# Side-chain preferences of a minibinder at an NlpC hydrolase surface

A tryptophan on a loop is the most distinctive residue of this site on the cell wall-associated hydrolase (NlpC family) from Microbispora. A second tryptophan lies on a helix, with serines, threonines and histidines also lining the site. All structures here are predictions, and every statement about binding rests on scoring their interfaces, not on measurement.

Target sequence: MSALPAAAAPATAPPPASTIIPPEPAATATTPYNREAPLTSTADDSATTKLTKSALQQQKAERAIEVAKKQLGDPYVWGATGPRAFDCSGLVQFAWRKAGVKLPRTTWSMLNAAKKKVSLPHLKPGDLIFTSGGGHVGMYIGHKKVISAPHSGAVVSIDKLDSYWRGSFLTAVRPGV

Starting minibinder, 78 residues: SQELAKEMLKELIASPMFEKFSPEAKEIIRKILAELEKGKKKLSDEFYKNLNKLAKKLKELPINERMDIYDMVQYMLQ

Here is the predicted structure of the unmutated complex.
């Protein structure tokens, strides 16, 4: 009689493709960077400082993404902030704290504390995407992918930007600036 | 915990999203928050009745549009 409708699109089930990502080669190509730049002029210092701040933010974002990916498969539990269970804001708070950036506890607090909003075309890895009128959050990890703790009954998983996250996009913010 | 639930409900009420709720749903949310603000360990039967009503209102949203407030309500109903 009542055929059960298909469960809501399985944003909760990570696609097997997350296991297909080839392992990163063991070679770490970057030397430890400790640049003592000779540029000391005020104009050069301002431009150099801006580039250094951008590179530092990018490094923190990469760290936050790395931490979040290690949580793949951890259960969603409302109120949880780690280390083995998360709600949506708890996951991104945990990840960014490990990158040296403190975030407020709730989605709306994160949104309201942000200095600058980011639009969908200008997303960069590490940006926090807010959906559901500001009541839900995930983290953009590049390559049109978003990591999140979606809801009860689900686990930390990666979803495509071009599905739920684009369709429900409210705004984004950039931590670490 | 009850403190986090208070914070989330206060923020929901202050958000533009709150204006999209029906007057009945807004009143239910306010009643839930009002009891949490009393700070009592034991929550009333009316509190749980209101939580169930809120769960039904939130469930009317598509699953991909529900807020973590739905998960909060489900957690507290356990």
């Amino acid at each position: 009689m009542s055929a059960l409708p298909a469960a809501a699109a399985p944003a909760t089930a990570p696609p097997p493709a997350s296991t297909i990502i080839p392992p990163e080669p063991a070679a770490t190509a970057t030397t430890p960077y400790n640049r003592e730049a000779p540029l000391t002029s005020t104009a050069d210092d301002s431009a150099t400082t801006k580039l250094t701040k951008s590179a530092l933010q990018q490094q923190k974002a990469e760290r936050a993404i790395e931490v979040a990916k290690k949580q793949l498969g951890d259960p969603y539990v409302w109120g949880a902030t780690g280390p083995r269970a998360f709600d949506c804001s708890g996951l991104v708070q945990f990840a960014w704290r490990k990158a040296g950036v403190k975030l407020p506890r709730t989605t709306w607090s994160m949104l309201n504390a942000a200095k600058k909003k980011v639009s969908l075309p200008h997303l960069k890895p590490g940006d926090l995407i807010f959906t559901s009128g500001g009541g839900h959050v995930g983290m953009y990890i590049g390559h049109k992918k978003v990591i999140s703790a979606p809801h009860s009954g689900a686990v930390v998983s990666i979803d495509k930007l071009d599905s739920y996250w684009r369709g429900s996009f409210l705004t984004a913010v950039r931590p670490g600036v | 915990s009850q403190e986090l639930a208070k914070e989330m409900l206060k923020e929901l009420i202050a958000s533009p999203m709150f204006e999209k709720f029906s007057p009945e749903a807004k009143e239910i949310i306010r009643k839930i928050l009002a009891e949490l603000e009393k700070g009592k360990k034991k929550l009333s039967d009316e509190f749980y009745k209101n939580l169930n009503k809120l769960a039904k209102k939130l469930k009317e949203l598509p699953i991909n549009e529900r807020m973590d407030i739905y998960d909060m309500v489900q957690y507290m109903l356990q």

At the start, the binder's helices 1 and 5 lie against the target's Trp78 and Trp108, while the loop before helix 5 reaches the target's Ser132 and Tyr164. Each variant carries swaps in the binder and is compared with the baseline, the best design so far.

(1) Swapping methionine 8 to tryptophan and methionine 72 to valine is predicted to destabilize the complex greatly. Both new side chains still meet target Trp78, and Trp8 adds target Thr106, but the binder shifts and its Glu7 and Met67 lose their packing. Flexible methionines may fit around the indole ring better than this pair.

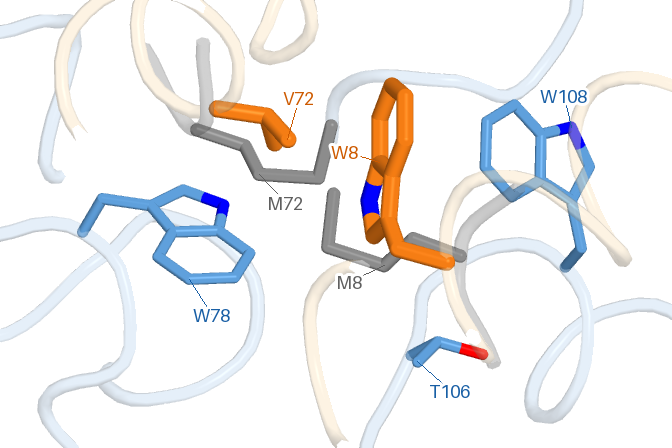
Swaps to Trp8 and Val72 near target Trp78, Thr106 and Trp108, with old side chains gray, new ones orange and target residues blue. The close-ups each come from a single predicted structure, whose polar contacts are dashed; the text goes by what most predictions agree on, which may be fewer bonds.

(2) Methionine 17 to alanine, tyrosine 48 to arginine and aspartate 71 to glutamate are together computed to be favorable, and form the new baseline. Ala17 settles against target Gly133, while position 48 stays off the interface. In helix 5, the longer Glu71 gives up a hydrogen bond to target Tyr76 but keeps bonding to Ser152 and now packs against it. No swap can be credited individually.

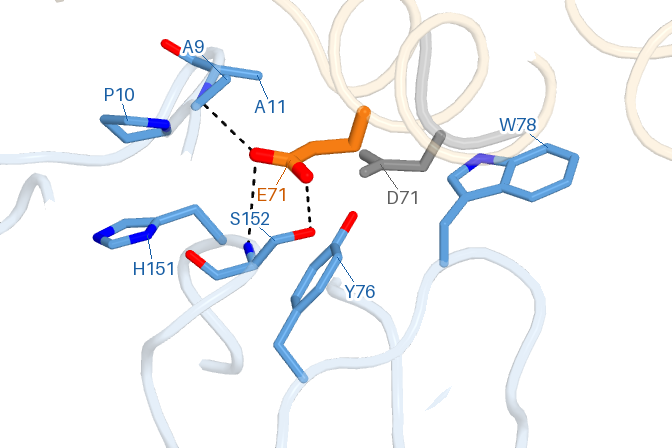
Aspartate 71 to glutamate, with target Tyr76, Trp78, His151 and Ser152.

(3) The variant with asparagine 64 to aspartate and arginine 66 to threonine is inferior by the score. These loop swaps remove Asn64's hydrogen bonds to target Ser132 and Ser168, and Thr66 finds no lasting partner. The binder also moves, parting its Asp68 from target Tyr76, Cys88 and His136.

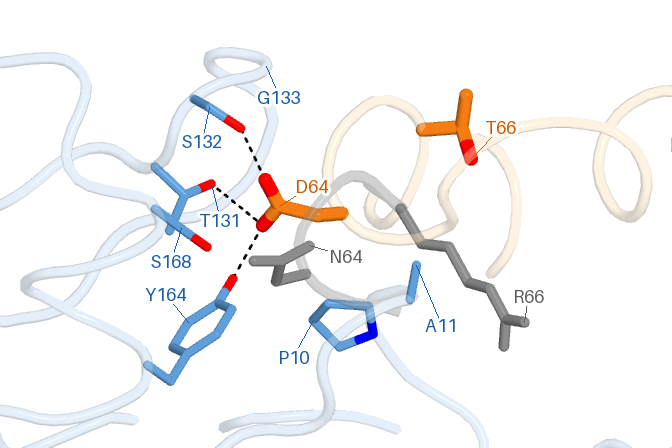
Swaps to Asp64 and Thr66, with target Ser132, Tyr164 and Ser168.

(4) Arginine 66 to glutamine with glutamate 71 to histidine is predicted to diminish binding sharply, and no reliable placement emerges. Arg66 only grazed the target, so the likelier cause is a histidine ring fitting poorly where Glu71 lay among target Tyr76, Trp78 and His151.

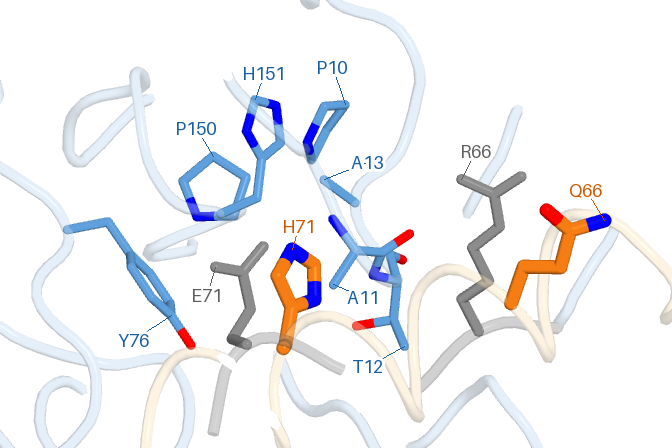
Swaps to Gln66 and His71, overlaid on the earlier pose near target Tyr76 and His151.

(5) Glutamate 11 to aspartate with asparagine 64 to leucine is predicted to boost binding, and both swaps are kept. The shorter Asp11 in helix 1 still accepts hydrogen bonds from target Thr106 and Ser109, whereas Leu64 leaves the interface. The binder resettles, bringing its Leu4, Ala17 and Glu65 onto target Gly79, Trp108 and Tyr164, respectively, which may explain the gain.

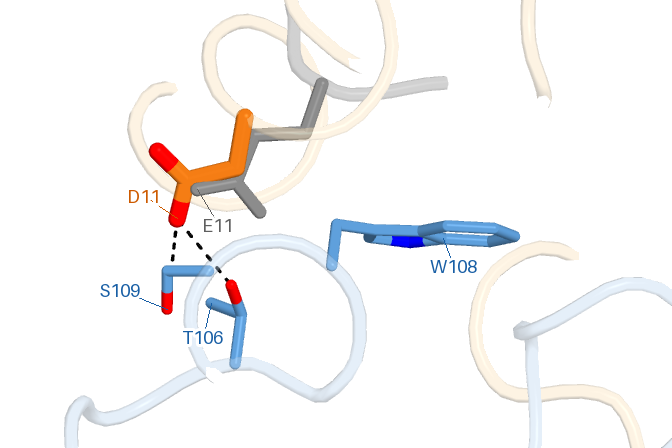
Glutamate 11 to aspartate, with target Thr106, Trp108 and Ser109.

(6) Alanine 5 to asparagine, aspartate 68 to glutamine and glutamate 71 to tryptophan are jointly computed to be very unfavorable. The model cannot place the binder with confidence. Ala5 was peripheral, but Asp68 hydrogen-bonded to target Thr107 and Gly135, and Glu71 lay among aromatic rings, so larger side chains may crowd helix 5 out.

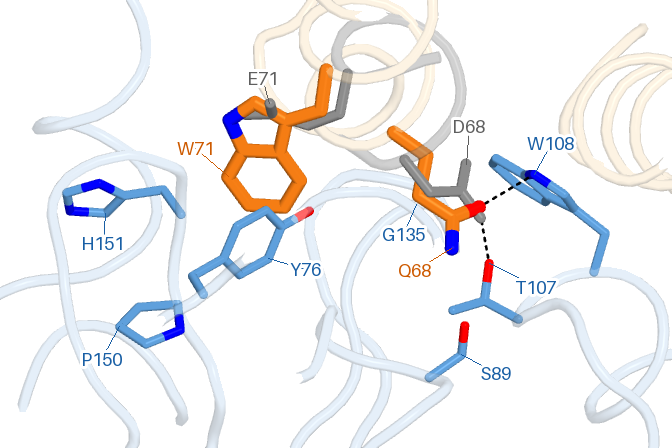
Swaps to Gln68 and Trp71, with target Tyr76, Thr107, Gly135 and His151.

(7) Isoleucine 63 to threonine is predicted to stabilize the complex and joins the baseline. Isoleucine only brushed target Ser132, whereas the smaller, polar threonine rests against Ser132 and Gly133, plausibly a better match for this polar loop. Binder Arg66 also moves its backbone hydrogen bond from target Ser132 to His136.

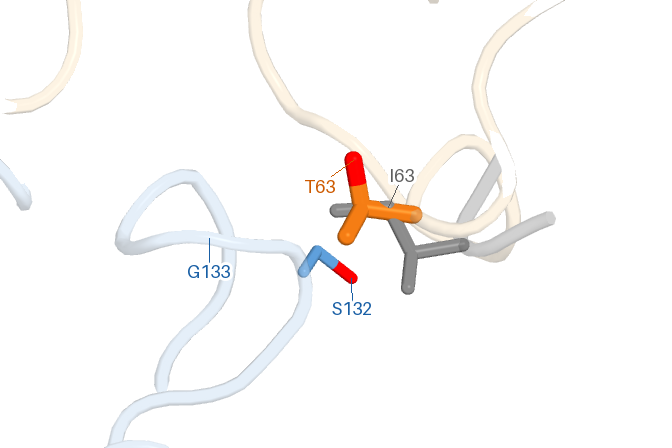
Isoleucine 63 to threonine, with target Ser132 and Gly133.

(8) Combining leucine 12 to lysine, alanine 17 to arginine and methionine 72 to glycine gives a variant far inferior by the score, with no dependable pose. Leu12 and Ala17 covered target Trp108, and Met72 covered Trp78, so nonpolar packing is probably lost at both rings.

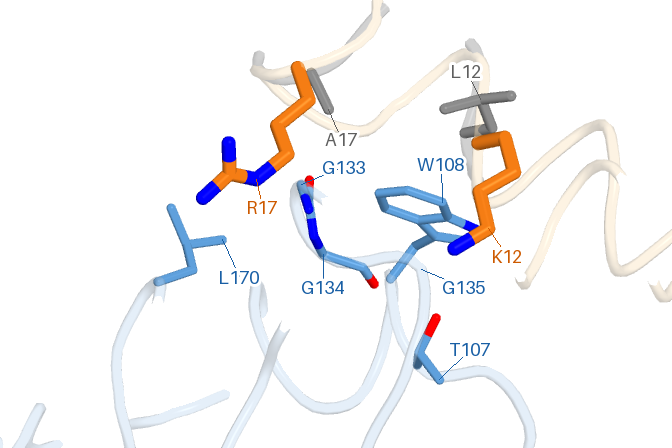
Swaps to Lys12 and Arg17, overlaid on the earlier pose near target Trp108.

(9) Glutamate 71 to proline is predicted to destabilize the complex severely. Proline still touches target Tyr76 and Trp78 but loses His151 and the hydrogen bond to the Ser152 backbone, and the binder shifts. Lacking an amide hydrogen, proline may also distort helix 5.

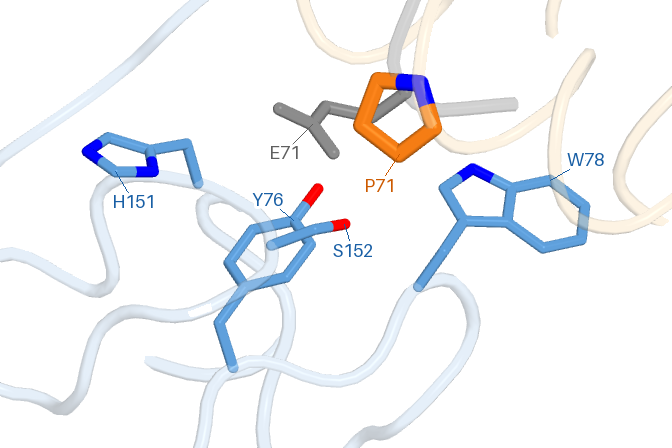
Glutamate 71 to proline, with target Tyr76, Trp78, His151 and Ser152.

(10) Arginine 66 to proline with glutamate 71 to valine is computed to be highly unfavorable, leaving the placement uncertain. In the current baseline, Arg66 forms a salt bridge with target Asp159 and Glu71 bonds to the backbone of target Ser152. Neither replacement side chain can supply these interactions.

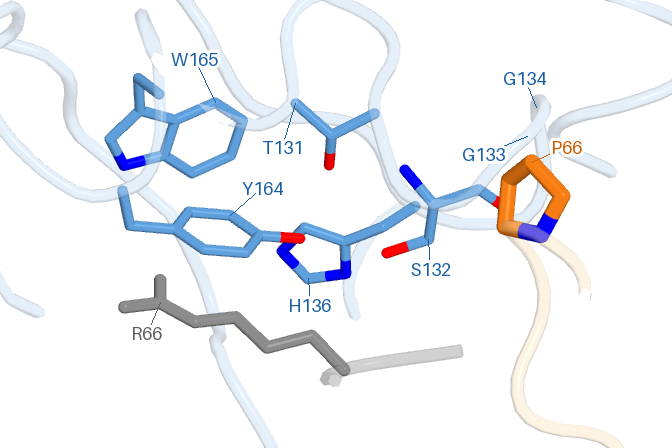
Arginine 66 to proline, overlaid on the earlier pose near target His136 and Tyr164.

(11) Serine 15 to glutamine, in the loop after helix 1, is predicted to diminish binding greatly. Glutamine packs against target Trp108, which serine merely skimmed, but binder Ala17 loses that ring, Thr63 leaves target Ser132, and Asp68 no longer bonds to target Thr107. The added bulk seems to displace more useful contacts.

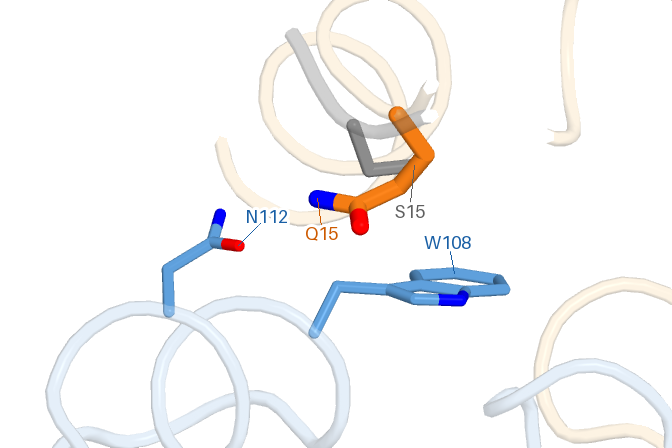
Serine 15 to glutamine, with target Trp108 and Asn112.

(12) Arginine 66 to proline alone is inferior by the score. Proline keeps contact with target His136 and Tyr164 but loses Pro150 and the Asp159 salt bridge, suggesting that arginine's reach and charge help. The penalty is milder than in variant 10, implicating Val71 there.

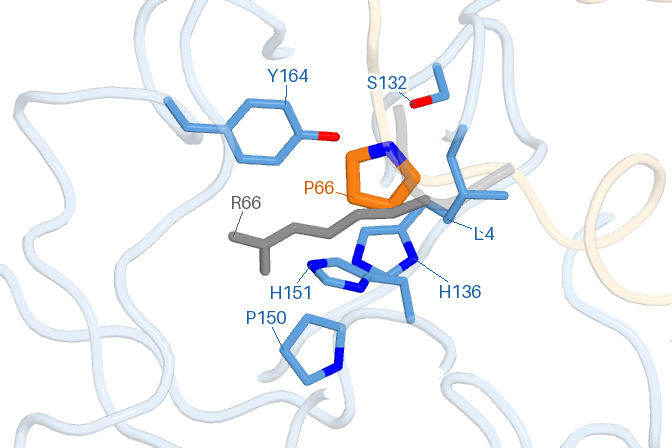
Arginine 66 to proline near target His136, Pro150 and Tyr164, with the old binder overlaid on the new pose.

(13) Methionine 72 to asparagine is predicted to destabilize the complex drastically, and no trustworthy pose remains. A short polar amide is probably a poor substitute for the long nonpolar chain that lay against target Trp78.

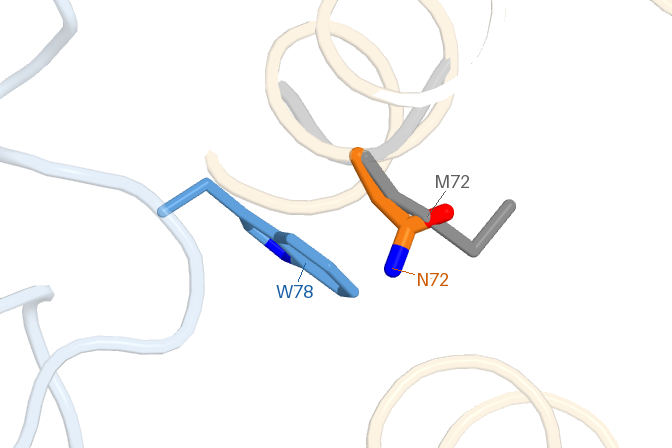
Methionine 72 to asparagine, overlaid on the earlier pose beside target Trp78.

(14) Leucine 12 to proline, glutamate 65 to aspartate and methionine 67 to alanine are together computed to be strongly unfavorable, with no convincing placement. Proline may disrupt helix 1 where Leu12 met target Trp108, while the shortened loop residues may lose their hold on target Tyr164 and Ser132.

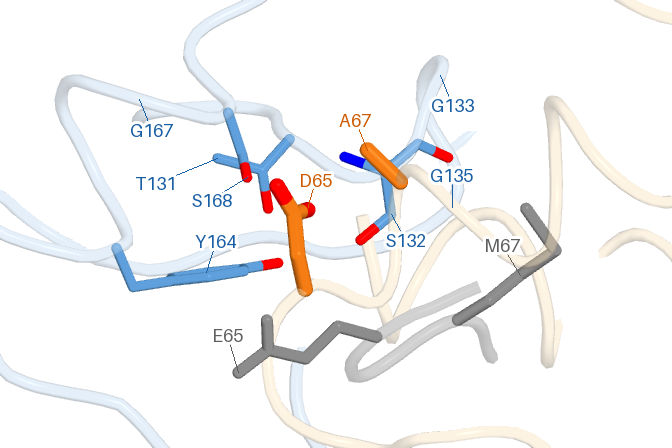
Swaps to Asp65 and Ala67, overlaid on the earlier pose near target Ser132 and Tyr164.

(15) With leucine 4 to tryptophan and aspartate 68 to threonine, the variant is markedly inferior by the score. Trp4 keeps leucine's partners and adds target Thr81, while Thr68 bonds to target Trp78 instead of Thr107. Binder Glu7 loses target Thr106, but the contacts do not readily explain so large a drop.

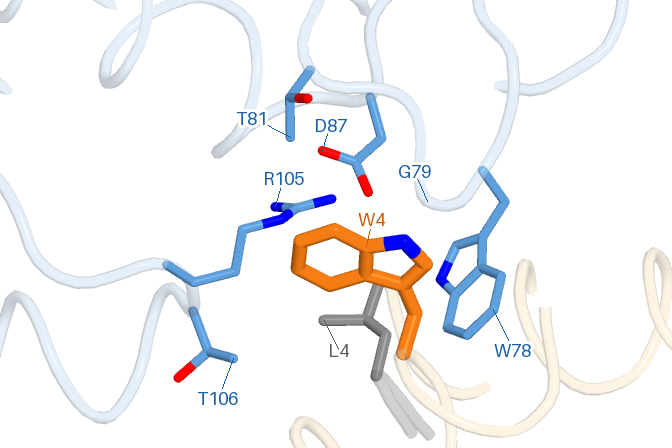
Leucine 4 to tryptophan, with target Trp78, Gly79, Thr81 and Arg105.

(16) Alanine 17 to glutamine leaves predicted binding essentially unchanged, so alanine stays. Glutamine in helix 2 still meets target Trp108 and also reaches Leu170, while binder Glu65 and Arg66 lose backbone hydrogen bonds and Arg66 gains one to target Ser132. This position evidently has some room.

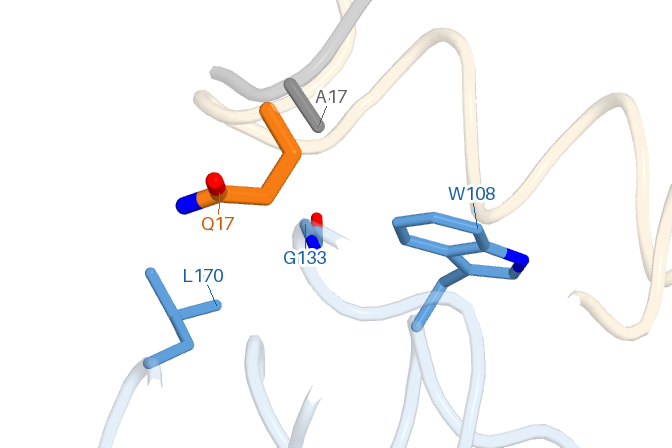
Alanine 17 to glutamine, with target Trp108 and Leu170.

(17) Methionine 67 to aspartate with methionine 72 to leucine is predicted to diminish binding steeply. Asp67 largely withdraws from target Ser132, while Leu72 still meets target Trp78. The loop's backbone bonds rearrange as in the neutral variant 16, so the cost more likely comes from the new charge or leucine's branched shape.

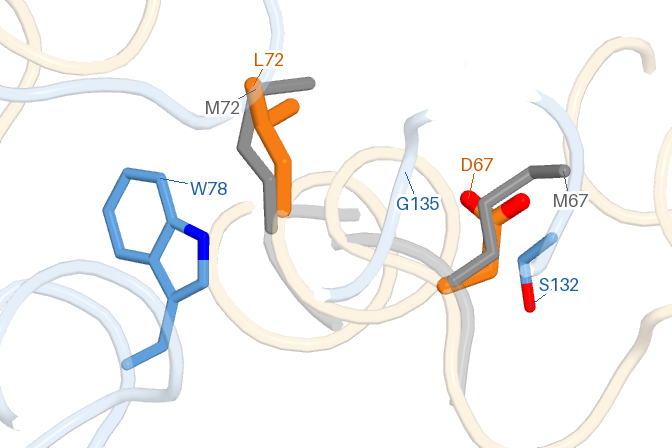
Swaps to Asp67 and Leu72, with target Trp78, Ser132 and Gly135.

(18) Alanine 5 to phenylalanine with glutamate 65 to threonine is computed to be very unfavorable. Neither new residue holds a consistent target contact. Glu65's packing on target Tyr164 and its backbone bonds disappear, and the binder's contacts around target Trp108 are reshuffled, perhaps to accommodate the bulky phenylalanine.

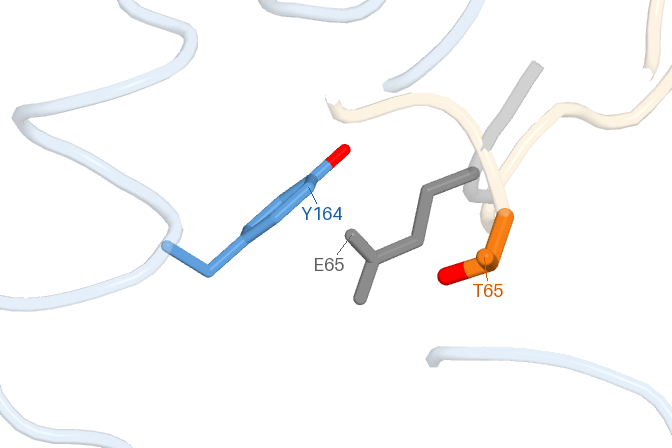
Glutamate 65 to threonine, with target Tyr164.

The best design is variant 7, which is far superior to the start by the score and has a confidently predicted interface. It carries Asp11, Ala17, Arg48, Thr63, Leu64 and Glu71.

Final sequence: SQELAKEMLKDLIASPAFEKFSPEAKEIIRKILAELEKGKKKLSDEFRKNLNKLAKKLKELPTLERMDIYEMVQYMLQ

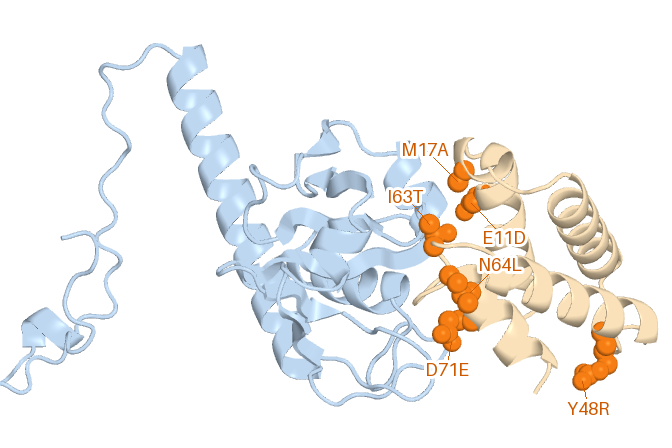
The final complex, with the target pale blue, the binder pale orange and side chains that differ from the start as orange spheres.

The predictions favor nonpolar cover for both target tryptophans: binder Leu4, Met8, Met72 and Tyr75 on Trp78, and Leu12, Ala17 and Ile69 on Trp108. Methionine 72 has direct support, whereas several others are simply retained from the start. Around this core, the favored design uses acidic side chains as hydrogen-bond acceptors, with Asp11 at target Thr106, Asp68 at target Thr107 and Glu71 at the backbone of target Ser152. In the binder loop, it places a small polar Thr63 against target Ser132 and Gly133, Glu65 on target Tyr164, and a long, positive Arg66 toward target Asp159.

The predictions disfavor a short polar residue at binder position 72, proline at 66 or 71, and the extra bulk of glutamine at 15. Every variant introducing a large aromatic residue also scores much lower, although each carries other swaps. An added contact appears worthwhile only when the rest of the interface can accommodate it.